# A nanobody against a Desulfurella macro domain

The starting design is a nanobody modelled against the helices and a strand of a Desulfurella macro domain, an ADP-ribose binding module.

Target sequence: MELYTISLKNKIIKVILGDIIQEATDAIVNPANNYLKHGGGVAYAIVSKGGLIIQQESDKIGYVETGHSAITTGGKLKAKYVIHTVGPVWQDGKNKEEKLLKNAVISALDLAQKYRLNSIALPSVSTGIFGFPKELGVKIIVNSVIEFIKVHDLPKEIHFTNIDEYTSNLFASYLKVLNVD

Starting nanobody: DVQLVESGGGLVQPGGSLRLSCAASGRTDSIYVTGWFRQAPGKAREFVVAINRNGGTYDAVSLEGRFTISRDNAKNTVYLQINSLRPEDTAVYYCASISGYVGVGYDDPDIYDYWGQGTLVTVSS

Predicted starting complex, target first:
């Protein structure tokens, strides 16, 4: 369900309340761990729906540093690719968690651009099991996306896609504040 | 930046073997994938084989295992072993590198960030 849509610099940003594995964007972002072992949550759902090939390609990639992303096939997903993004585990906010989250988001968009992708769907990276505060995380994710799309041609369509209503409303509310200003 | 230099090309007879080298310098810690492409006269660049930082390899299916890639991390060098050479293997061979964590699209030259100048392999009787 589309909660909000905005145009910025000839790009489209949408807030979607729904399951990211159903997105038909060129890529979807998987909030991954460093070892790309997709054993739970969104990561498990992606491999279950998209197929073992996603885990097999992930295993060949191996370790991915926090603040970076890796790209694999989308397998049987509607999305052609999965971008596995490793955001920080929140400790106390004094271990560069904000910078690492920004770096993680930018690295996903860099891969989308490298692969000439027109569209990408992102969840609220790090704000689940990794414990990043949702309100702060949403602001960093949105600001990072806006910073990127202002200076890069691709991707042209970005979805913030989350299954829980609270998180999706945070994205919509923050985008509305930025649009009014 | 990354710089790549190929060597080991030359004239070989059909059925022979050759080992090409790709020596990397500069920001070698940024290299995640090294791949080999080749370009025969009048043709597009063709993917041969690639290796990632962790030793995972990716082969062009059409080459049926005649091309083997390996890496010597101490020398920052990737090797291409070419066996059972055929006249149709005559081409300029290029090495190239990717600085991102990639698991798909190794055969697309457009995702490679840095390229060597190439080394000529000629297969003739």
């Amino acid at each position: 369900m589309e909660l909000y849509t905005i145009s910025l610099k000839n790009k489209i940003i949408k807030v979607i309340l729904g399951d990211i594995i159903q997105e038909a964007t060129d890529a979807i972002v998987n909030p991954a761990n460093n070892y790309l072992k997709h054993g739970g949550g969104v990561a498990y759902a992606i491999v279950s729906k998209g197929g073992l090939i996603i885990q097999q390609e992930s295993d060949k990639i191996g370790y991915v540093e926090t603040g970076h992303s890796a790209i694999t096939t989308g397998g049987k997903l509607k999305a052609k690719y999965v971008i596995h993004t490793v955001g920080p585990v929140w400790q106390d906010g004094k271990n560069k968690e904000e910078k690492l989250l920004k770096n993680a988001v930018i690295s996903a968009l860099d891969l989308a651009q490298k692969y000439r992708l027109n569209s990408i769907a992102l969840p609220s990276v790090s704000t689940g099991i990794f414990g990043f505060p949702k309100e702060l995380g949403v602001k960093i994710i949105v600001n990072s996306v806006i910073e990127f799309i202002k200076v890069h041609d691709l991707p042209k369509e970005i979805h913030f896609t989350n299954i829980d209503e609270y998180t999706s409303n945070l994205f919509a509310s923050y985008l509305k504040v930025l649009n009014v200003d | 930046d990354v710089q790549l230099v190929e060597s080991g090309g030359g004239l070989v007879q059909p059925g022979g073997s050759l080992r090409l080298s790709c020596a990397a310098s500069g920001r070698t810690d940024s290299i995640y994938v090294t791949g080999w492409f080749r370009q025969a006269p009048g043709k597009a660049r063709e993917f041969v084989v690639a290796i990632n930082r962790n030793g995972g390899t990716y082969d062009a299916v059409s080459l049926e295992g005649r091309f083997t890639i390996s890496r010597d991390n101490a020398k920052n060098t990737v090797y291409l072993q070419i066996n059972s050479l055929r006249p149709e293997d005559t081409a300029v061979y290029y090495c190239a590198s990717i600085s991102g964590y990639v698991g798909v699209g190794y055969d697309d030259p457009d995702i490679y960030d840095y390229w060597g100048q190439g080394t000529l392999v000629t297969v003739s009787s």

Numbering runs sequentially along each chain, not by an antibody scheme. In the binder's CDR3 loop, Tyr101 and Gly103 form backbone-to-backbone hydrogen bonds with Ile71 in the target strand. To one side, CDR1 and CDR2 meet target Lys60 and Ile61; to the other, the end of CDR3 meets target Lys114 and Tyr115.

All structures are computed, and outcomes come from comparing modelled interfaces, not from measurement. Each round is compared with the reference, the best design so far.

## The CDR3 core and its neighbours

Round 1. Binder Tyr101 rests against target Ile61, Val64, His68, Ser69 and Ala70. What happens to binding on mutating tyrosine 101 to valine?

Prediction: Binding probably deteriorates sharply. Valine keeps the backbone bond but packs only against target Ala70, and seems too small to cover this patch.

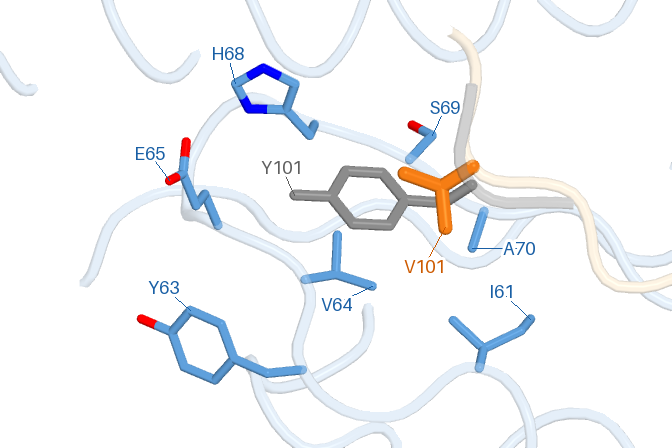
Tyrosine 101 to valine, with the old side chain gray, the new one orange and target residues, including Ile61, Val64, His68 and Ala70, blue. The close-ups each come from a single predicted structure, whose polar contacts are dashed; the text goes by what most predictions agree on, which may be fewer bonds.

Round 2. Binder Tyr32 touches target Ile61 and hydrogen-bonds to its backbone, while Gly103 pairs with target Ile71. Tyrosine 32 to histidine with glycine 103 to leucine: gain, loss, or wash?

Prediction: A large loss. No reliable pose emerges. Leucine may crowd the paired backbones, though histidine could also contribute.

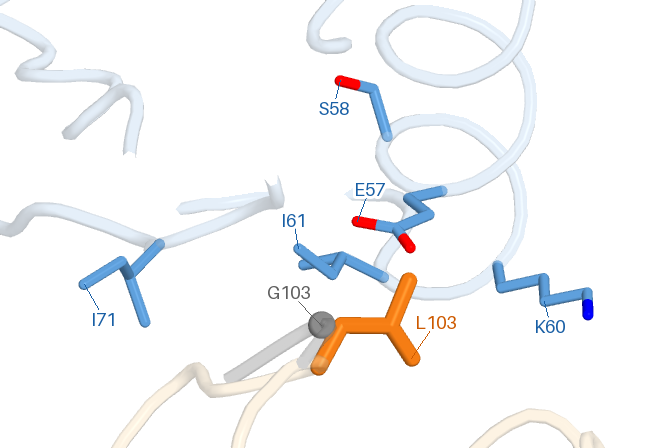
Glycine 103 to leucine, with target Glu57, Ile61 and Ile71.

Round 3. Binder Val102 sits against target Ile71 and Tyr115. How does valine 102 to phenylalanine affect complex formation?

Prediction: Complex formation is strongly disfavoured. The binder cannot be placed with confidence, perhaps because the ring overfills the space that valine occupies.

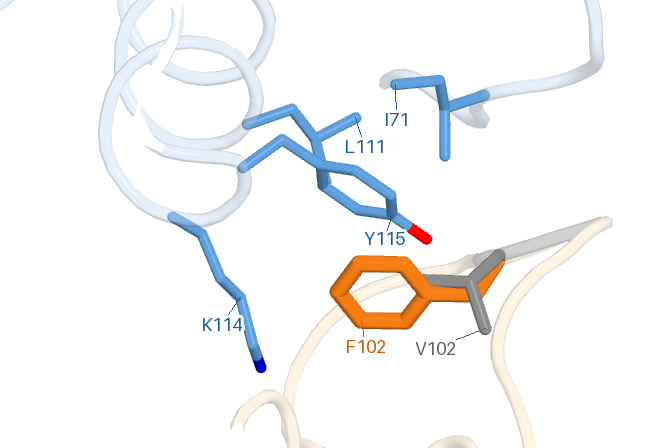
Valine 102 to phenylalanine, with target Ile71, Leu111 and Tyr115.

Round 4. Next to Gly103 and its strand pairing, binder Val104 touches target Ile71, Thr72 and Tyr81, and its backbone bonds to Tyr115. Does glycine 103 to alanine with valine 104 to alanine help or hurt?

Prediction: It hurts greatly. The modelled complex becomes uncertain. Losing valine's nonpolar packing is a plausible cause, but the mutations are not tested separately.

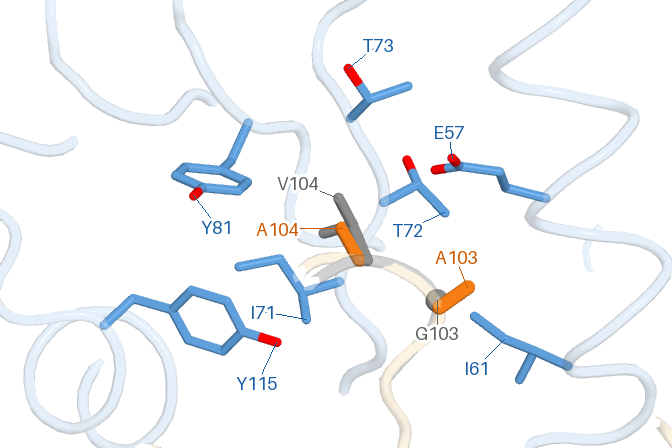
Glycine 103 and valine 104 to alanine, with target Ile61, Ile71, Thr72 and Tyr81.

Round 5. Binder Val104 lies on the target strands; Ile111 touches target Lys114 and Tyr115, its backbone bonding to the lysine. What happens to binding with valine 104 to tyrosine and isoleucine 111 to glutamine?

Prediction: Binding probably deteriorates. Tyr104 adds target Thr73 but loses the bond to Tyr115, which Gln111 only grazes and binder Val102 no longer touches. Binder Ser99 now supplies the backbone bond to target Lys114. A looser hold on Tyr115 may explain the decline.

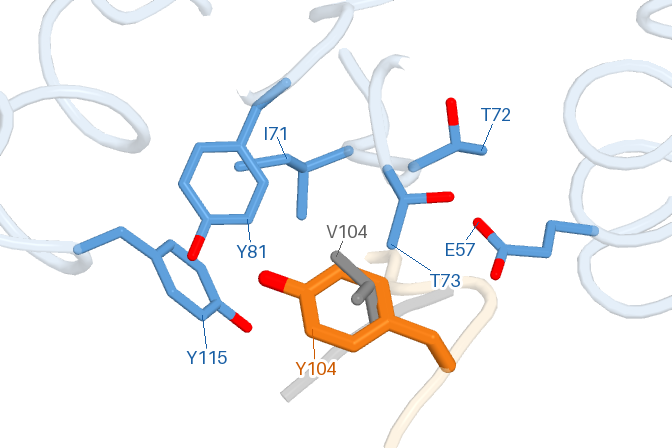
Valine 104 to tyrosine, with target Ile71, Thr73, Tyr81 and Tyr115.

Round 6. Binder Gly103 pairs with target Ile71, and Ile111 leans on target Lys114 and Tyr115. Glycine 103 to methionine with isoleucine 111 to glutamine: gain, loss, or wash?

Prediction: A large loss. There is no dependable pose to inspect. Methionine may be too long, and glutamine too polar to replace isoleucine.

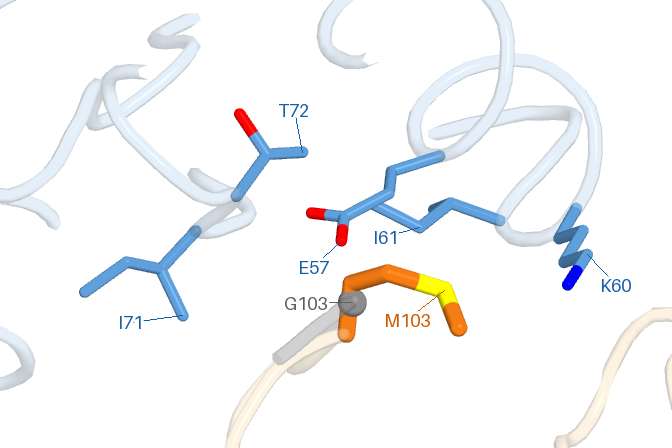
Glycine 103 to methionine, with target Glu57, Ile61 and Ile71.

Round 7. Binder Asn52 bonds to the backbone of target Lys60, and Val102 touches target Ile71 and Tyr115. How do asparagine 52 to tyrosine and valine 102 to phenylalanine affect complex formation?

Prediction: Complex formation is strongly disfavoured, with no trustworthy placement. Phe102 does this alone in round 3, so little can be inferred about Tyr52.

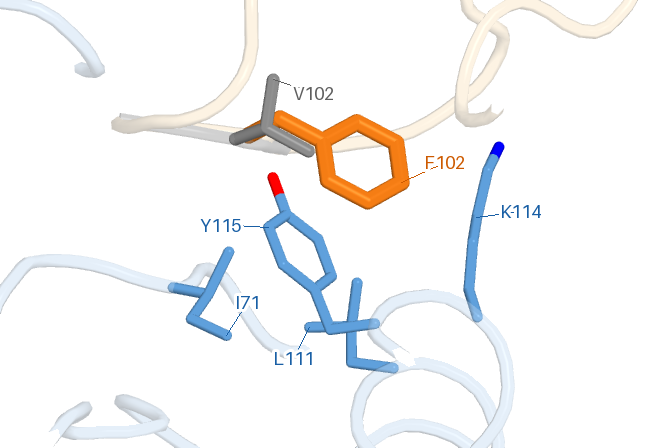
Valine 102 to phenylalanine, with target Ile71, Lys114 and Tyr115.

## The flanking helices

Round 8. Binder Tyr32 touches and hydrogen-bonds to target Ile61, while Gly100 has no stable contact. Does tyrosine 32 to phenylalanine with glycine 100 to tyrosine help or hurt?

Prediction: It helps, and both mutations enter the reference. Phe32 keeps the packing without the hydrogen bond, and Tyr100 reaches target Leu111 and Lys114. The added ring probably buries nonpolar surface there, although neither mutation is isolated.

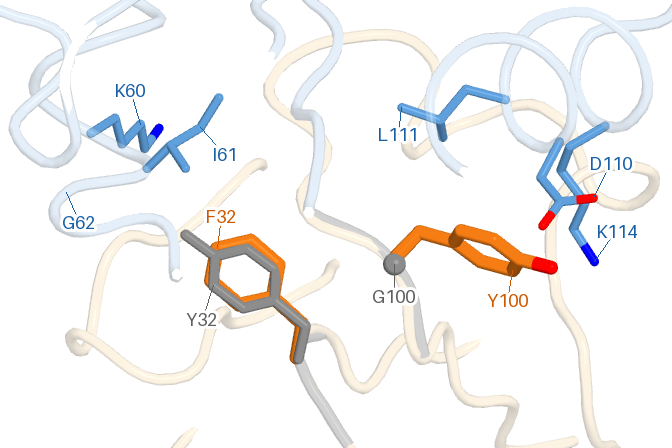
Tyrosine 32 to phenylalanine and glycine 100 to tyrosine, with target Ile61, Leu111 and Lys114.

Round 9. Binder Tyr100 covers target Leu111 and Lys114; binder Ile111 meets Lys114 and Tyr115. What happens to binding with tyrosine 100 to leucine and isoleucine 111 to valine?

Prediction: Binding probably deteriorates sharply. Both positions keep their partners, and only the backbone bond from binder Thr57 to target Lys60 disappears. The contacts do not explain so large a drop.

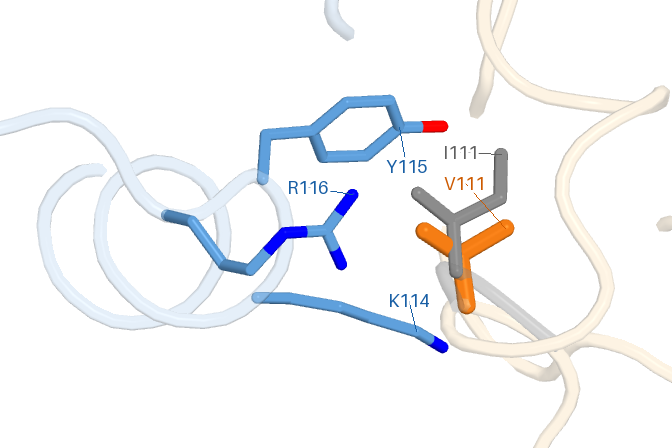
Isoleucine 111 to valine, with target Lys114, Tyr115 and Arg116.

Round 10. Binder Asn54 bonds to the backbone of target Ile61, and Asp113 forms a salt bridge with target Lys114. Asparagine 54 to threonine with aspartate 113 to alanine: gain, loss, or wash?

Prediction: A loss. Thr54 switches to the backbone of target Lys60, and Tyr101 gains a bond to that of target Glu65. However, the salt bridge goes, along with binder Phe32's packing and the backbone bonds from Thr57 and Ile111. Together these losses probably outweigh the gains.

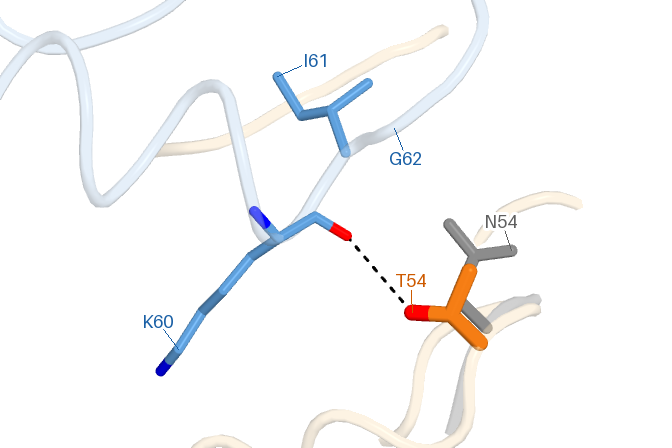
Asparagine 54 to threonine, with target Lys60, Ile61 and Gly62.

Round 11. Binder Phe32 rests on target Ile61. How does phenylalanine 32 to alanine affect complex formation?

Prediction: Complex formation is about unchanged, and the reference keeps Phe32. Ala32 makes no lasting contact and Tyr101 leaves target Ser69, but Asn54 bonds to the backbone of target Tyr63 and Tyr100 reaches target Asp110. The ring at 32 appears dispensable.

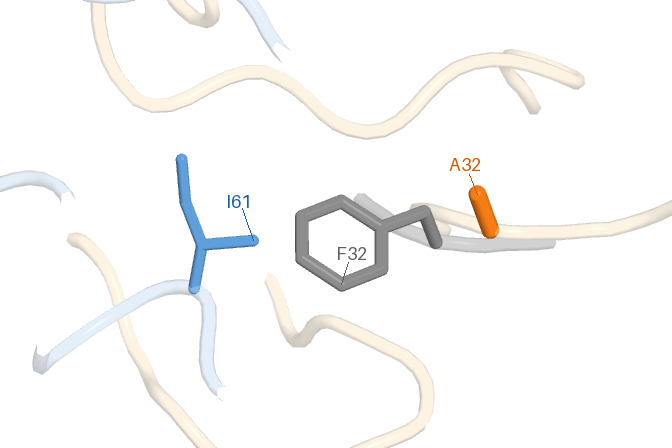
Phenylalanine 32 to alanine, with target Ile61.

## Along the CDR3 loop

Round 12. Binder Val104 touches target Ile71, Thr72, Thr73 and Tyr81, while Asp113 pairs with target Lys114. Does valine 104 to lysine with aspartate 113 to glutamine help or hurt?

Prediction: It hurts greatly. No convincing pose is found. The pair puts a charge on a largely nonpolar patch and removes the salt bridge's acid; either could be responsible.

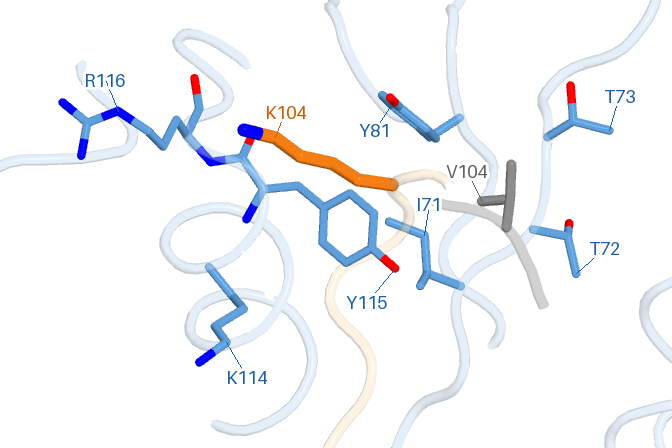
Valine 104 to lysine, laid onto the reference's pose, with target Ile71, Tyr81 and Tyr115.

Round 13. Binder Val102 touches target Ile71 and Tyr115, while Gly103 offers only its backbone bond. What happens to binding with valine 102 to isoleucine and glycine 103 to alanine?

Prediction: Binding probably improves, and both mutations join the reference. Ile102 keeps valine's partners; Ala103 keeps the bond and adds packing against target Glu57 and Ile61. Small additions seem to fill space without crowding. This also casts suspicion on Ala104 in round 4, though the background differs.

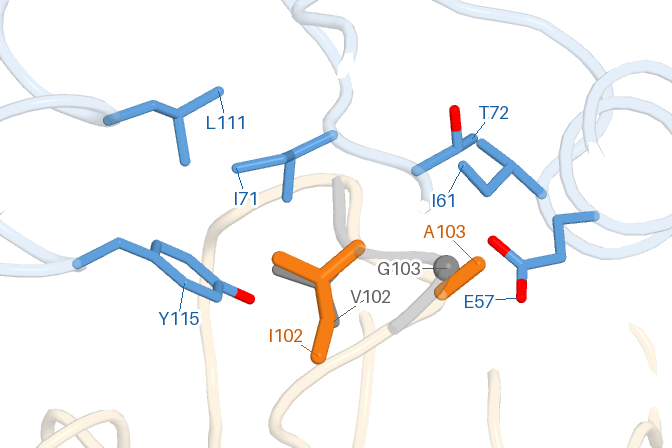
Valine 102 to isoleucine and glycine 103 to alanine, with target Glu57, Ile61, Ile71 and Tyr115.

Round 14. Binder Ile111 and Asp113 both hold target Lys114, and the isoleucine also touches Tyr115. Isoleucine 111 to tyrosine with aspartate 113 to valine: gain, loss, or wash?

Prediction: A large loss. Tyr111 touches only target Tyr115, and Val113 merely brushes Lys114. New contacts from binder Phe32 to target His68 and binder Asn54 to target Tyr63 apparently cannot offset the weakened hold on the lysine.

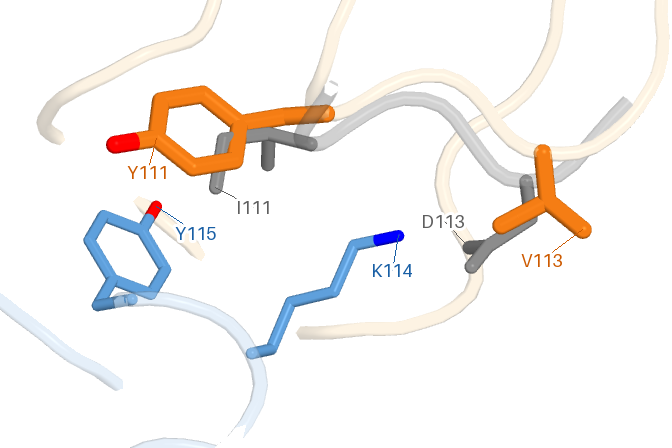
Isoleucine 111 to tyrosine and aspartate 113 to valine, with target Lys114 and Tyr115.

Round 15. Binder Ile98 only grazes target Lys114. How does isoleucine 98 to glycine affect complex formation?

Prediction: Complex formation is favoured, and the mutation is kept. Gly98 has no stable contact itself, but Phe32 meets target His68 and Asn54 bonds to the backbone of target Tyr63. The backbone bond to target Lys114 passes from binder Ile111 to binder Asp110. The benefit seems indirect, perhaps because glycine lets the loop resettle.

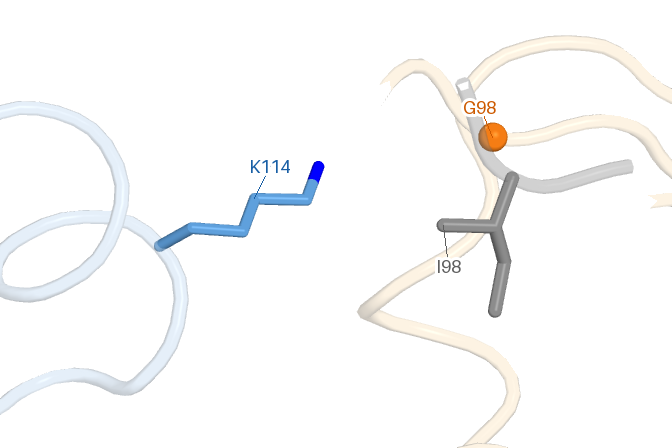
Isoleucine 98 to glycine, with target Lys114.

## The whole interface

The best design comes from round 15 and carries Phe32, Gly98, Tyr100, Ile102 and Ala103. It is predicted to bind far better than the start, with a confidently modelled interface.

Final nanobody: DVQLVESGGGLVQPGGSLRLSCAASGRTDSIFVTGWFRQAPGKAREFVVAINRNGGTYDAVSLEGRFTISRDNAKNTVYLQINSLRPEDTAVYYCASGSYYIAVGYDDPDIYDYWGQGTLVTVSS

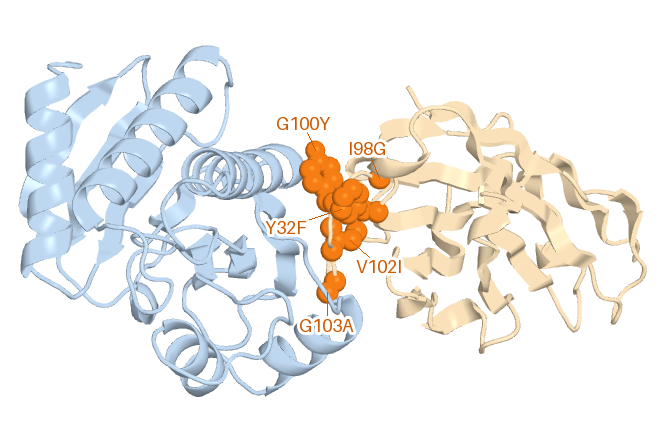
The final complex, with the target pale blue, the binder pale orange and side chains that differ from the start as orange spheres.

The predictions favour a CDR3 whose backbone pairs with target Ile71 and whose side chains fit closely around it. That means broad aromatic rings at binder positions 100 and 101, a branched aliphatic residue at 102, a small alanine at 103 and valine at 104. On the flanks, they favour keeping binder Ile111 against target Tyr115, acidic Asp113 opposite target Lys114, and the CDR2 hydrogen bonds around target Lys60 and Ile61. Glycine suits binder position 98, while 32 can do without a ring.

The clearest things to avoid in the binder are valine at 101 and phenylalanine at 102. With less certainty, because the evidence comes from paired mutations, the predictions also disfavour long side chains at 103, replacing Val104 or Ile111, and removing the negative charge at 113.